# Mutations in a minibinder against Immunity protein 42

The target was Immunity protein 42 from Bacteroidota, possibly a single domain of it.

Target sequence: MLIKHHDDFFVQWETVFVVNDHLNLGIFNFWIDDKAYPAAGINITLNSLFYELVSEIPMIETLKLDIGNLPIDEIDFDNYEDNNLVWINSGELFQYGFALIIGFNGNTERIFFTKDFEKTYDEIVLPKGTFLQILKDLSQHSFKKNN

Starting binder sequence: MKRQERVRAKARKYGEGLRRQVEEFLAEHPNERLREELGRVEEAVASDIEDADELFAPIRELSALLHALLMQ

Predicted complex (target, then binder):
Amino acid sequence: MLIKHHDDFFVQWETVFVVNDHLNLGIFNFWIDDKAYPAAGINITLNSLFYELVSEIPMIETLKLDIGNLPIDEIDFDNYEDNNLVWINSGELFQYGFALIIGFNGNTERIFFTKDFEKTYDEIVLPKGTFLQILKDLSQHSFKKNN
Amino acid sequence: MKRQERVRAKARKYGEGLRRQVEEFLAEHPNERLREELGRVEEAVASDIEDADELFAPIRELSALLHALLMQ
Repeated sequence: MLIKHHDDFFVQWETVFVVNDHLNLGIFNFWIDDKAYPAAGINITLNSLFYELVSEIPMIETLKLDIGNLPIDEIDFDNYEDNNLVWINSGELFQYGFALIIGFNGNTERIFFTKDFEKTYDEIVLPKGTFLQILKDLSQHSFKKNN
Repeated sequence: MKRQERVRAKARKYGEGLRRQVEEFLAEHPNERLREELGRVEEAVASDIEDADELFAPIRELSALLHALLMQ
């Protein structure tokens, strides 16, 4: 399964096993500049992951102020709530050290990502709305109770 | 410092979620290994482990074991 609206930032997931016809266990990766994150094996509850990621849609949509072009080494990730950043959090991914933080700069979004439990962050810059479009597509899979 | 405090708080929160799931499973399916792995998570969360990967290792192992048992 592939949700791809940008060549350099997209998601891929696969259900490997279904418990009692509803609980989907499998793999999930963010693909960022041709690298998979967390690139871990099967051990993710996809239902919980989709729910947790989608729950950040309102926070992203209500983010009013930009962080501009502030250099990544000047960003205070410890106080992201007060610095116009939204932390995209799921325990399913963070147990492998992976997390994302999003902020805006005009018509772009700045996505900061870690693979080492927030010791270091890397950055990718995308057209504004790229990440939100991915999350909205995931919400179609996570919250369809008729499926 | 603040990062370390946040990381530890997340280990505690995620570990509590796993504990509830494990206890639900154990109520229906007693399992000594699952109980032992739950204990290791509780010990790690209560410890002063500074390395985040070491702190989350027992959490990942407990999650993997629970998922393996659910797949049976």

All structures and outcomes here came from computational prediction, and none was measured in an assay.

## A52L

The starting binder served as the initial working design. A52L enlarged its Ala52, which rested against the target's Phe117. Against the target, the mutant was predicted to perform far worse than the working design. Leucine still met Phe117, but the binder's neighbouring Asp51 lost its salt bridge to the target's Lys119, suggesting little room for added bulk.

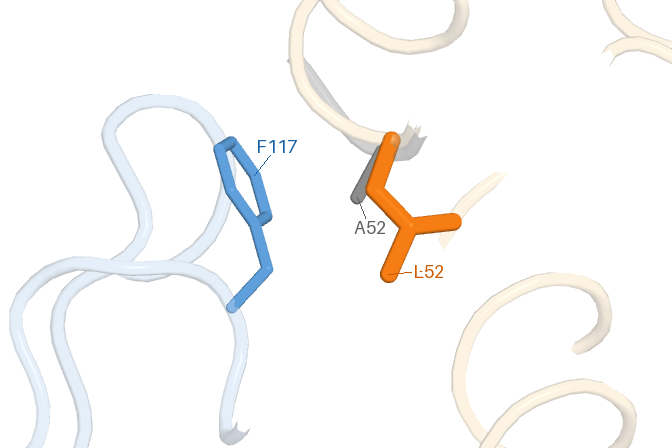
A52L beside the target's Phe117, with the old side chain gray, the new one orange and target residues blue. Each close-up shows one of several predicted models, with close polar atoms joined by dashes; the text follows the consensus of the predictions, so the two can differ.

## R60W+A64H+H67F

The binder's Arg60 lay against the target's Gln95 and Tyr96, hydrogen-bonding to the Gln95 backbone, while Ala64 grazed Asn43. The binder's His67 touched the target's Leu25, Asn43 and Ile44 and hydrogen-bonded to Asn43 and Thr45. Swapping in R60W+A64H+H67F was predicted to weaken binding greatly. Trp60 kept only the target's Tyr96, His64 made glancing contact, and Phe67 packed without hydrogen bonds. Losing polar anchors probably hurt, though no single mutation could be blamed.

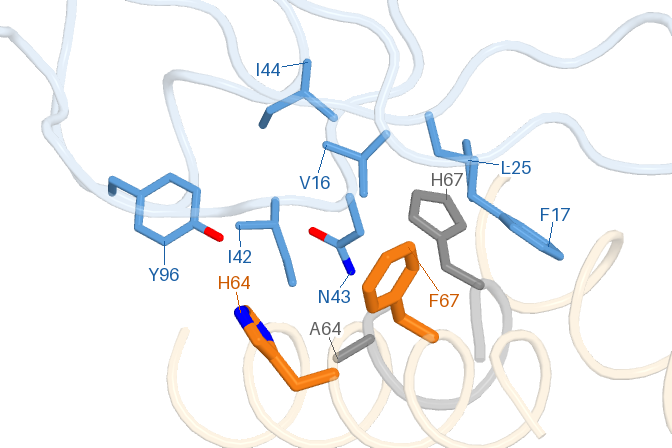
H67F and A64H with the target's Val16, Phe17, Leu25, Ile42, Asn43, Ile44 and Tyr96.

## A52E

A52E placed an acid where the binder's alanine met the target's Phe117. The mutant's computed binding underperformed the working design's. Glu52 formed a salt bridge with the target's Lys119, but the binder's Asp53 lost contact with Phe117. As with leucine, a larger side chain seemed to disturb its neighbours, perhaps with the new ion pair softening the cost.

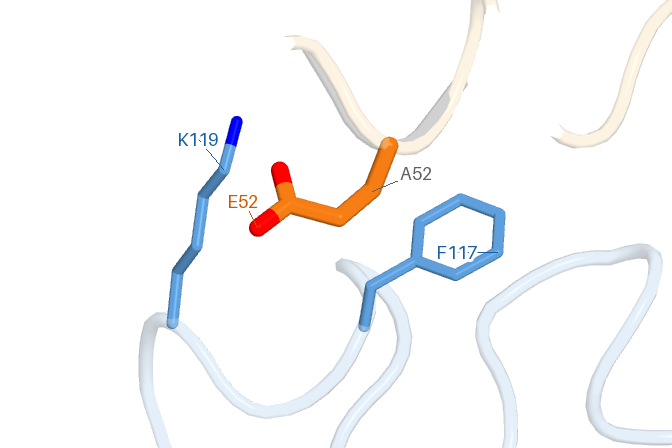
A52E with the target's Phe117 and Lys119.

## R6E+F56E+L70G

The binder's Arg6 formed salt bridges with the target's Asp78 and Glu118 and leaned on Trp87. Its Phe56 nestled among the target's Phe94, Gln95 and Phe117, and its Leu70 touched Val19. R6E+F56E+L70G was predicted to perform far worse than the working design. No reliable bound arrangement emerged. Charge repulsion at position 6, an acid among aromatic rings at 56 and a helix-loosening glycine at 70 could each have contributed.

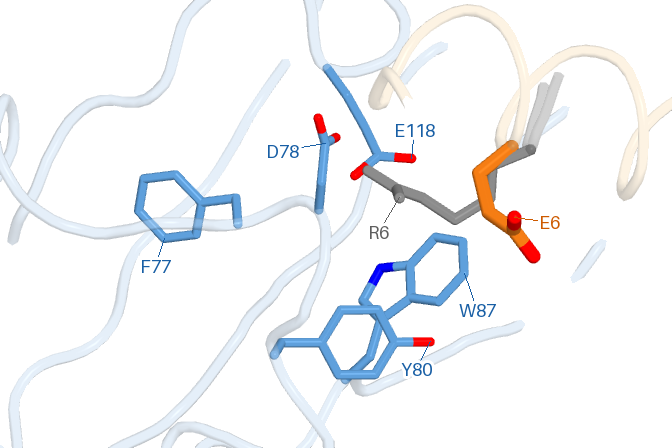
R6E, laid onto the earlier design's pose, with the target's Phe77, Asp78, Tyr80, Trp87 and Glu118.

## G17K+S63N+L70Q

The binder's Gly17 had no steady partner, Ser63 brushed the target's Asn43 and Gln95, and Leu70 touched the target's Val19. Introducing G17K+S63N+L70Q gave a stronger predicted binder, which became the working design. Lys17 hydrogen-bonded to the target's Ser48 and paired with Glu92, Asn63 bonded to the target's Asn43 backbone, and Gln70 retained the Val19 contact. Polar bonds from previously underused positions plausibly explained the gain, although their shares could not be separated.

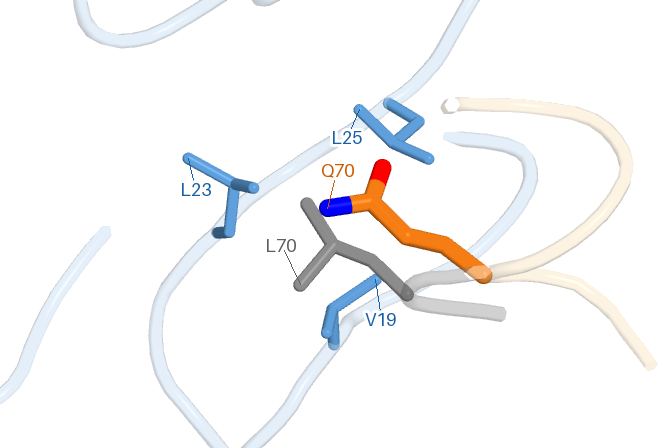
L70Q with the target's Val19, Leu23 and Leu25.

## R6Q+K10F+N63H

The binder's Arg6 engaged the target's Asp78 and Glu118, the Phe77 and Asp78 backbone, and the Tyr80 and Trp87 rings. Its Lys10 lay on the target's Trp87 and Phe94 and bonded to Asn89, while its Asn63 held the Asn43 backbone. The R6Q+K10F+N63H mutant's modelled binding fell far below the working design's. Gln6 scarcely reached the target, Phe10 spread from the target's Trp87 to Phe94, and His63 switched to the target's Gln95. The added packing apparently could not make up for the lost charges and hydrogen bonds.

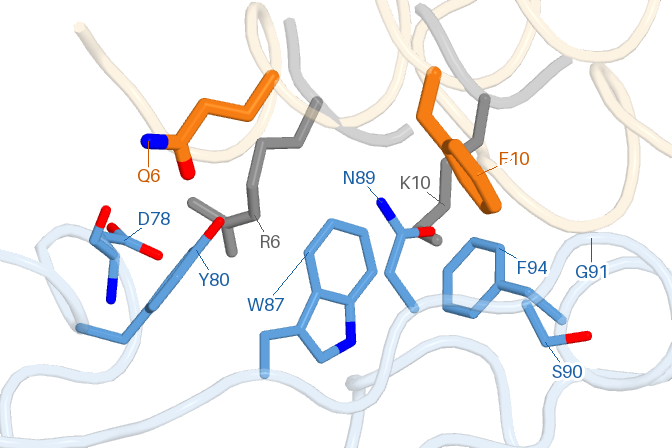
K10F and R6Q with the target's Asp78, Tyr80, Trp87, Asn89, Ser90, Gly91 and Phe94.

## M71R

M71R replaced a methionine near the binder's C-terminus that contacted the target's Phe17 and Ile42. The mutant was predicted to perform better than the working design and took its place. Arginine kept the same partners, and the binder's His67 gained packing against the target's Ile44 and Thr45. Arginine's long stem can cover nonpolar surface while its tip stays solvated, but no new bond clearly explained the gain.

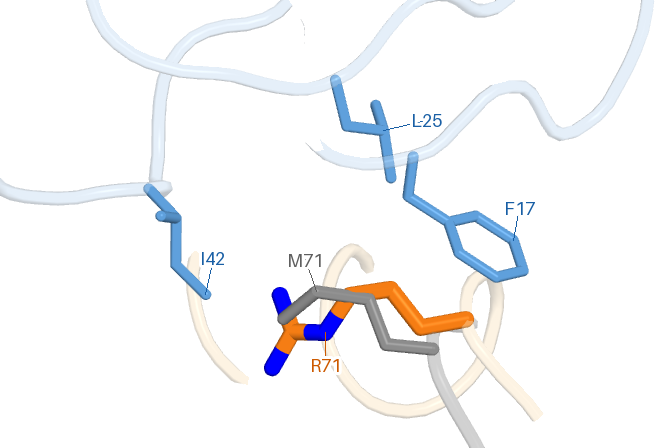
M71R with the target's Phe17, Leu25 and Ile42.

## Y14P

The binder's Tyr14, in its first helix, lay over the target's Gly91, Glu92 and Gln95 and hydrogen-bonded to the latter two. Swapping in Y14P left a much weaker predicted binder. Proline reached only Gly91, and the binder's Lys17 lost a salt bridge it had by then formed with the target's Glu52. Lacking a backbone amide hydrogen, proline probably distorted the helix as well as shortening the side chain.

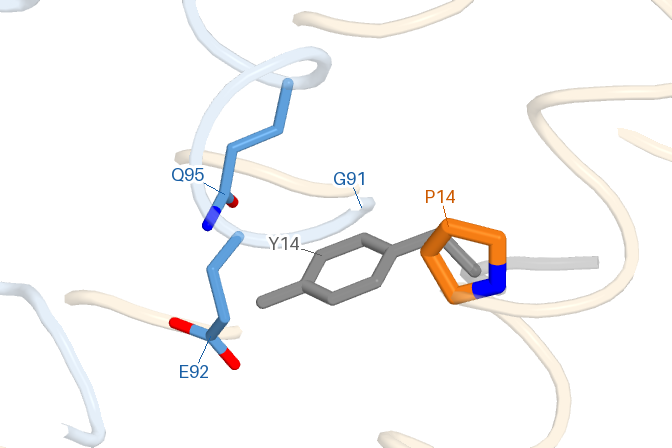
Y14P with the target's Gly91, Glu92 and Gln95.

## Y14F+A64I+R71K

Y14F removed the hydroxyl from the binder's ring over the target's Gly91, Glu92 and Gln95. A64I enlarged a residue grazing the target's Asn43, and R71K shortened one touching its Phe17 and Ile42. The mutant's computed binding paralleled that of the working design, which was retained. Phe14 preserved the packing without hydrogen bonds, Ile64 remained peripheral, and Lys71 met the target's Phe17 and Leu25. The hydroxyl appeared dispensable, unless the other mutations masked its loss.

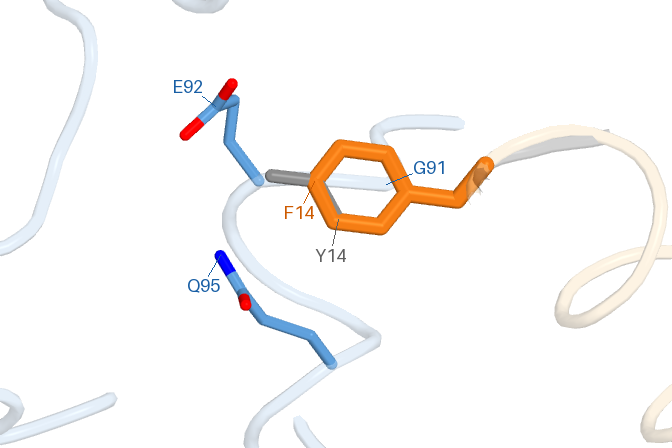
Y14F with the target's Gly91, Glu92 and Gln95.

## F56L+Q70V+R71Y

The binder's Phe56 sat among the target's Phe94, Gln95 and Phe117. Its Gln70 now only skimmed the target's strands around Val19, and its Arg71 touched Phe17 and Ile42. Against the target, F56L+Q70V+R71Y was predicted to perform far worse than the working design. Yet Leu56 kept the same partners, Val70 packed more extensively, and Tyr71 added a hydrogen bond to the target's Ile42 backbone. These contacts did not explain the drop, though losing the aromatic ring at 56 was one possible cause.

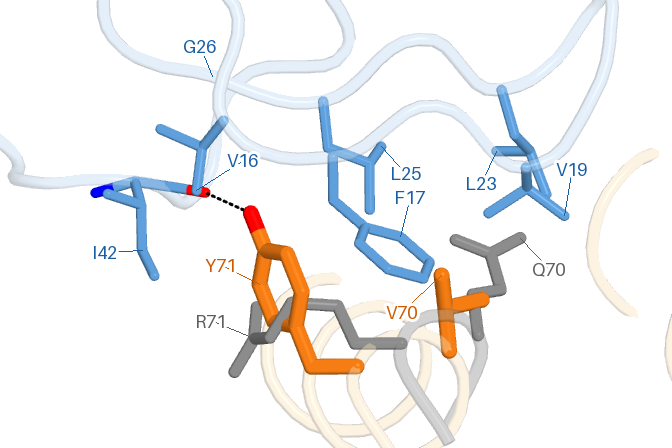
R71Y and Q70V with the target's Val16, Phe17, Val19, Leu23, Leu25, Gly26 and Ile42.

## R60L

The binder's Arg60, in its third helix, packed against the target's Gln95 and Tyr96 and bonded to the Gln95 backbone. Substituting R60L was predicted to make binding much weaker. Leucine kept the packing but could not donate the hydrogen bond, and the binder's Lys10 and Lys17 lost salt bridges. The backbone bond may therefore have helped seat the whole binder.

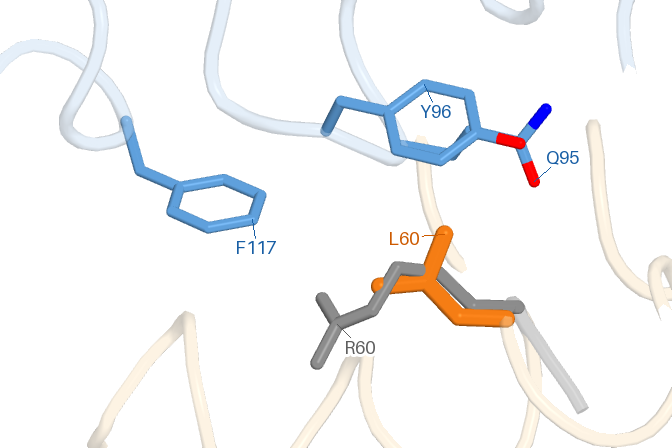
R60L with the target's Gln95, Tyr96 and Phe117.

## Q21R

Q21R lengthened a glutamine in the binder's first helix that barely reached the target's Ser48. The mutant's predicted binding outperformed the working design's, and it was carried forward. Arg21 hydrogen-bonded to the target's Thr45 and Ser48 and formed a salt bridge with Glu92. Its reach and positive charge likely suited this patch of hydroxyl and carboxylate groups.

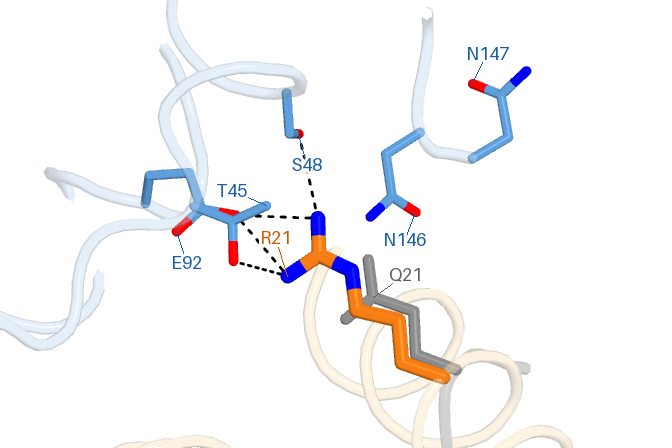
Q21R with the target's Thr45, Ser48, Glu92, Asn146 and Asn147.

## R60E

R60E reversed the charge of the binder's arginine lying against the target's Gln95 and Tyr96. The mutant was predicted to perform far worse than the working design. Glu60 touched only Tyr96. Like leucine, glutamate could not donate to the target's Gln95 backbone, strengthening the inference that this bond mattered.

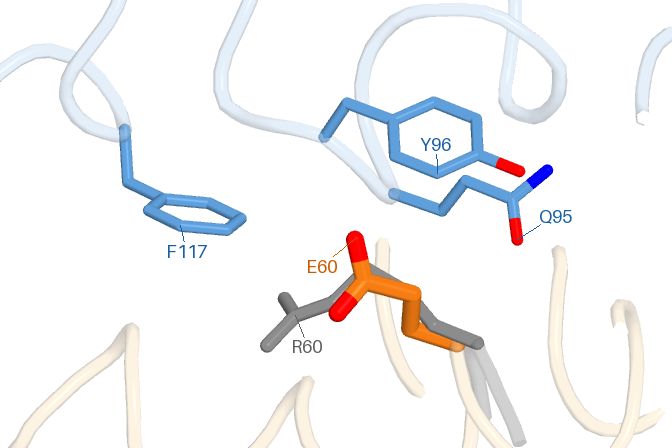
R60E with the target's Gln95, Tyr96 and Phe117.

## R20G+H67Q+Q70L

The binder's Arg20 had no steady partner. Its His67 touched the target's Leu25, Asn43 and Ile44 and bonded to Thr45, and its Gln70 met Leu25. Swapping in R20G+H67Q+Q70L left predicted binding about equally good, and the working design stood. Gly20 made no lasting contact, Gln67 bonded to the target's Asn43 backbone, and Leu70 touched the target's Val19 and Leu25. One polar anchor seemingly replaced another at 67.

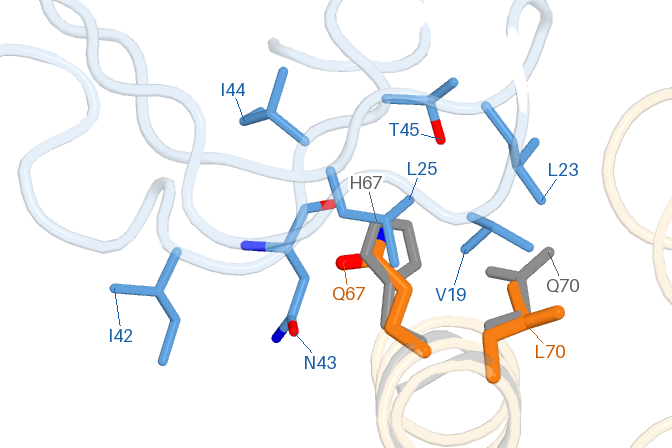
H67Q and Q70L with the target's Val19, Leu23, Leu25, Ile42, Asn43, Ile44 and Thr45.

## Y14R

Y14R exchanged the binder's tyrosine over the target's Gly91, Glu92 and Gln95 for a flexible cation. The mutant's modelled binding matched the working design's without displacing it. Arg14 covered Gly91, paired with Glu92 and bonded to Gln95, while the binder's Lys17 lost its bond to the target's Ser48. Coverage by a large, helix-compatible residue seemed to matter more than aromaticity.

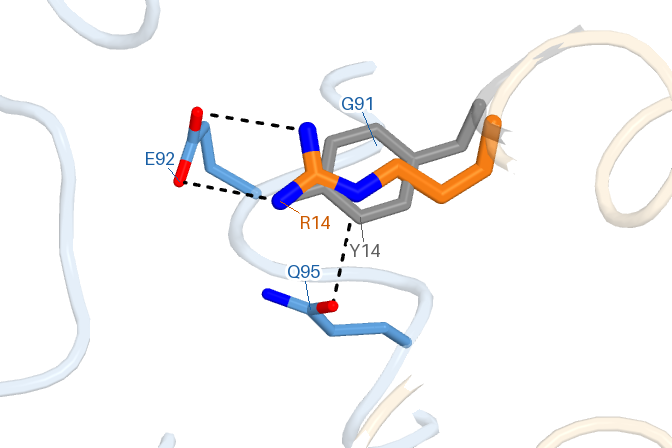
Y14R with the target's Gly91, Glu92 and Gln95.

## R20E

R20E reversed the charge of the binder's Arg20, which had no persistent contact with the target. The mutant was predicted to perform on par with the working design and was not adopted. Glutamate found no partner either, so charge probably mattered little here.

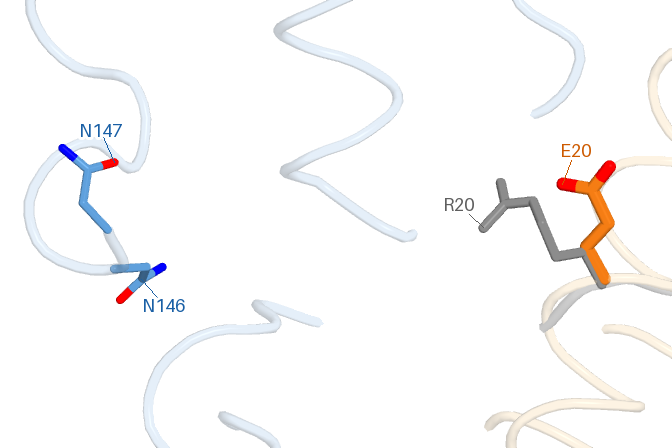
R20E with the target's Asn146 and Asn147.

## R3I

The binder's Arg3 hydrogen-bonded to the backbone of the target's Phe117 and lay along Glu118 and Lys119. Introducing R3I gave a weaker predicted binder. Isoleucine made no steady contact, and the binder's Met1 and Lys10 lost bonds to the target's Asp78 and Glu118, respectively. A short nonpolar side chain presumably could not secure this end of the helix.

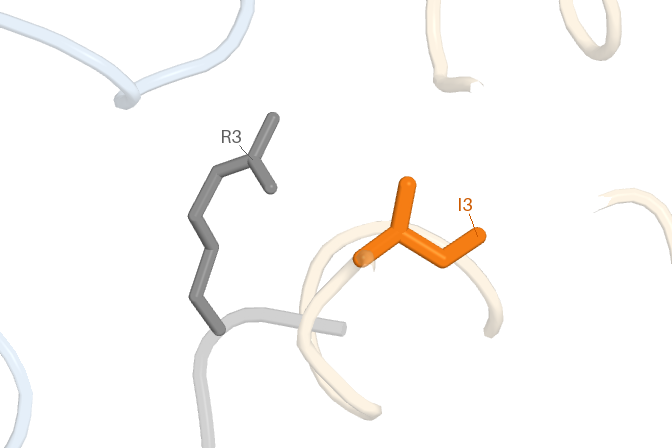
R3I, with the old binder laid onto the new pose and no target residue near enough to be drawn.

## The resulting design

The best design carried G17K+Q21R+S63N+L70Q+M71R. It was predicted to bind far better than the starting binder, with a confidently modelled interface.

Final binder sequence: MKRQERVRAKARKYGEKLRRRVEEFLAEHPNERLREELGRVEEAVASDIEDADELFAPIRELNALLHALQRQ

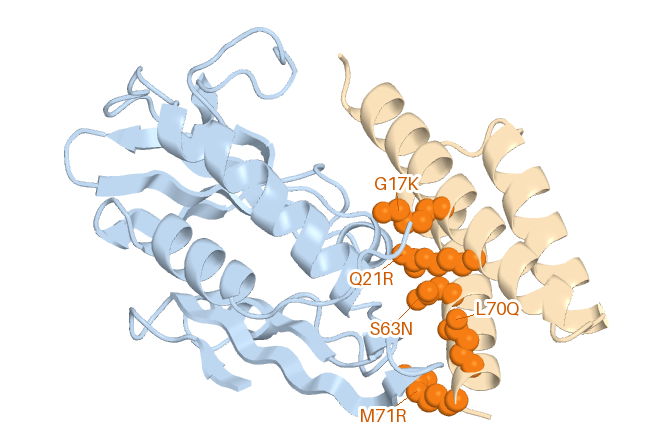
The whole final complex, with the target pale blue, the binder pale orange and side chains that differ from the start as orange spheres.

## What the target wanted from a binder

The predictions favored long, positively charged side chains along the binder's first helix. Arg3, Arg6 and Lys10 engaged the target around Asp78, Phe117 and Glu118, while Lys17 and Arg21 reached its Thr45, Ser48, Glu52 and Glu92. Binder position 14 accepted tyrosine, arginine and apparently phenylalanine, and position 20 tolerated either charge.

On the binder's third helix, the predictions favored a small residue at 52 and arginine at 60, bonded to the target's Gln95 backbone. Evidence for phenylalanine at 56, asparagine at 63 and a polar residue at 67 came only from combined mutations. Arginine was preferred to methionine at 71, while glutamine or leucine served at 70.

The changes to avoid were bulk at 52, proline at 14 and the loss of side chains that bonded to the target's backbone at 3 and 60. Extra hydrophobic contact did not rescue predicted binding in mutants that gave up such polar anchors.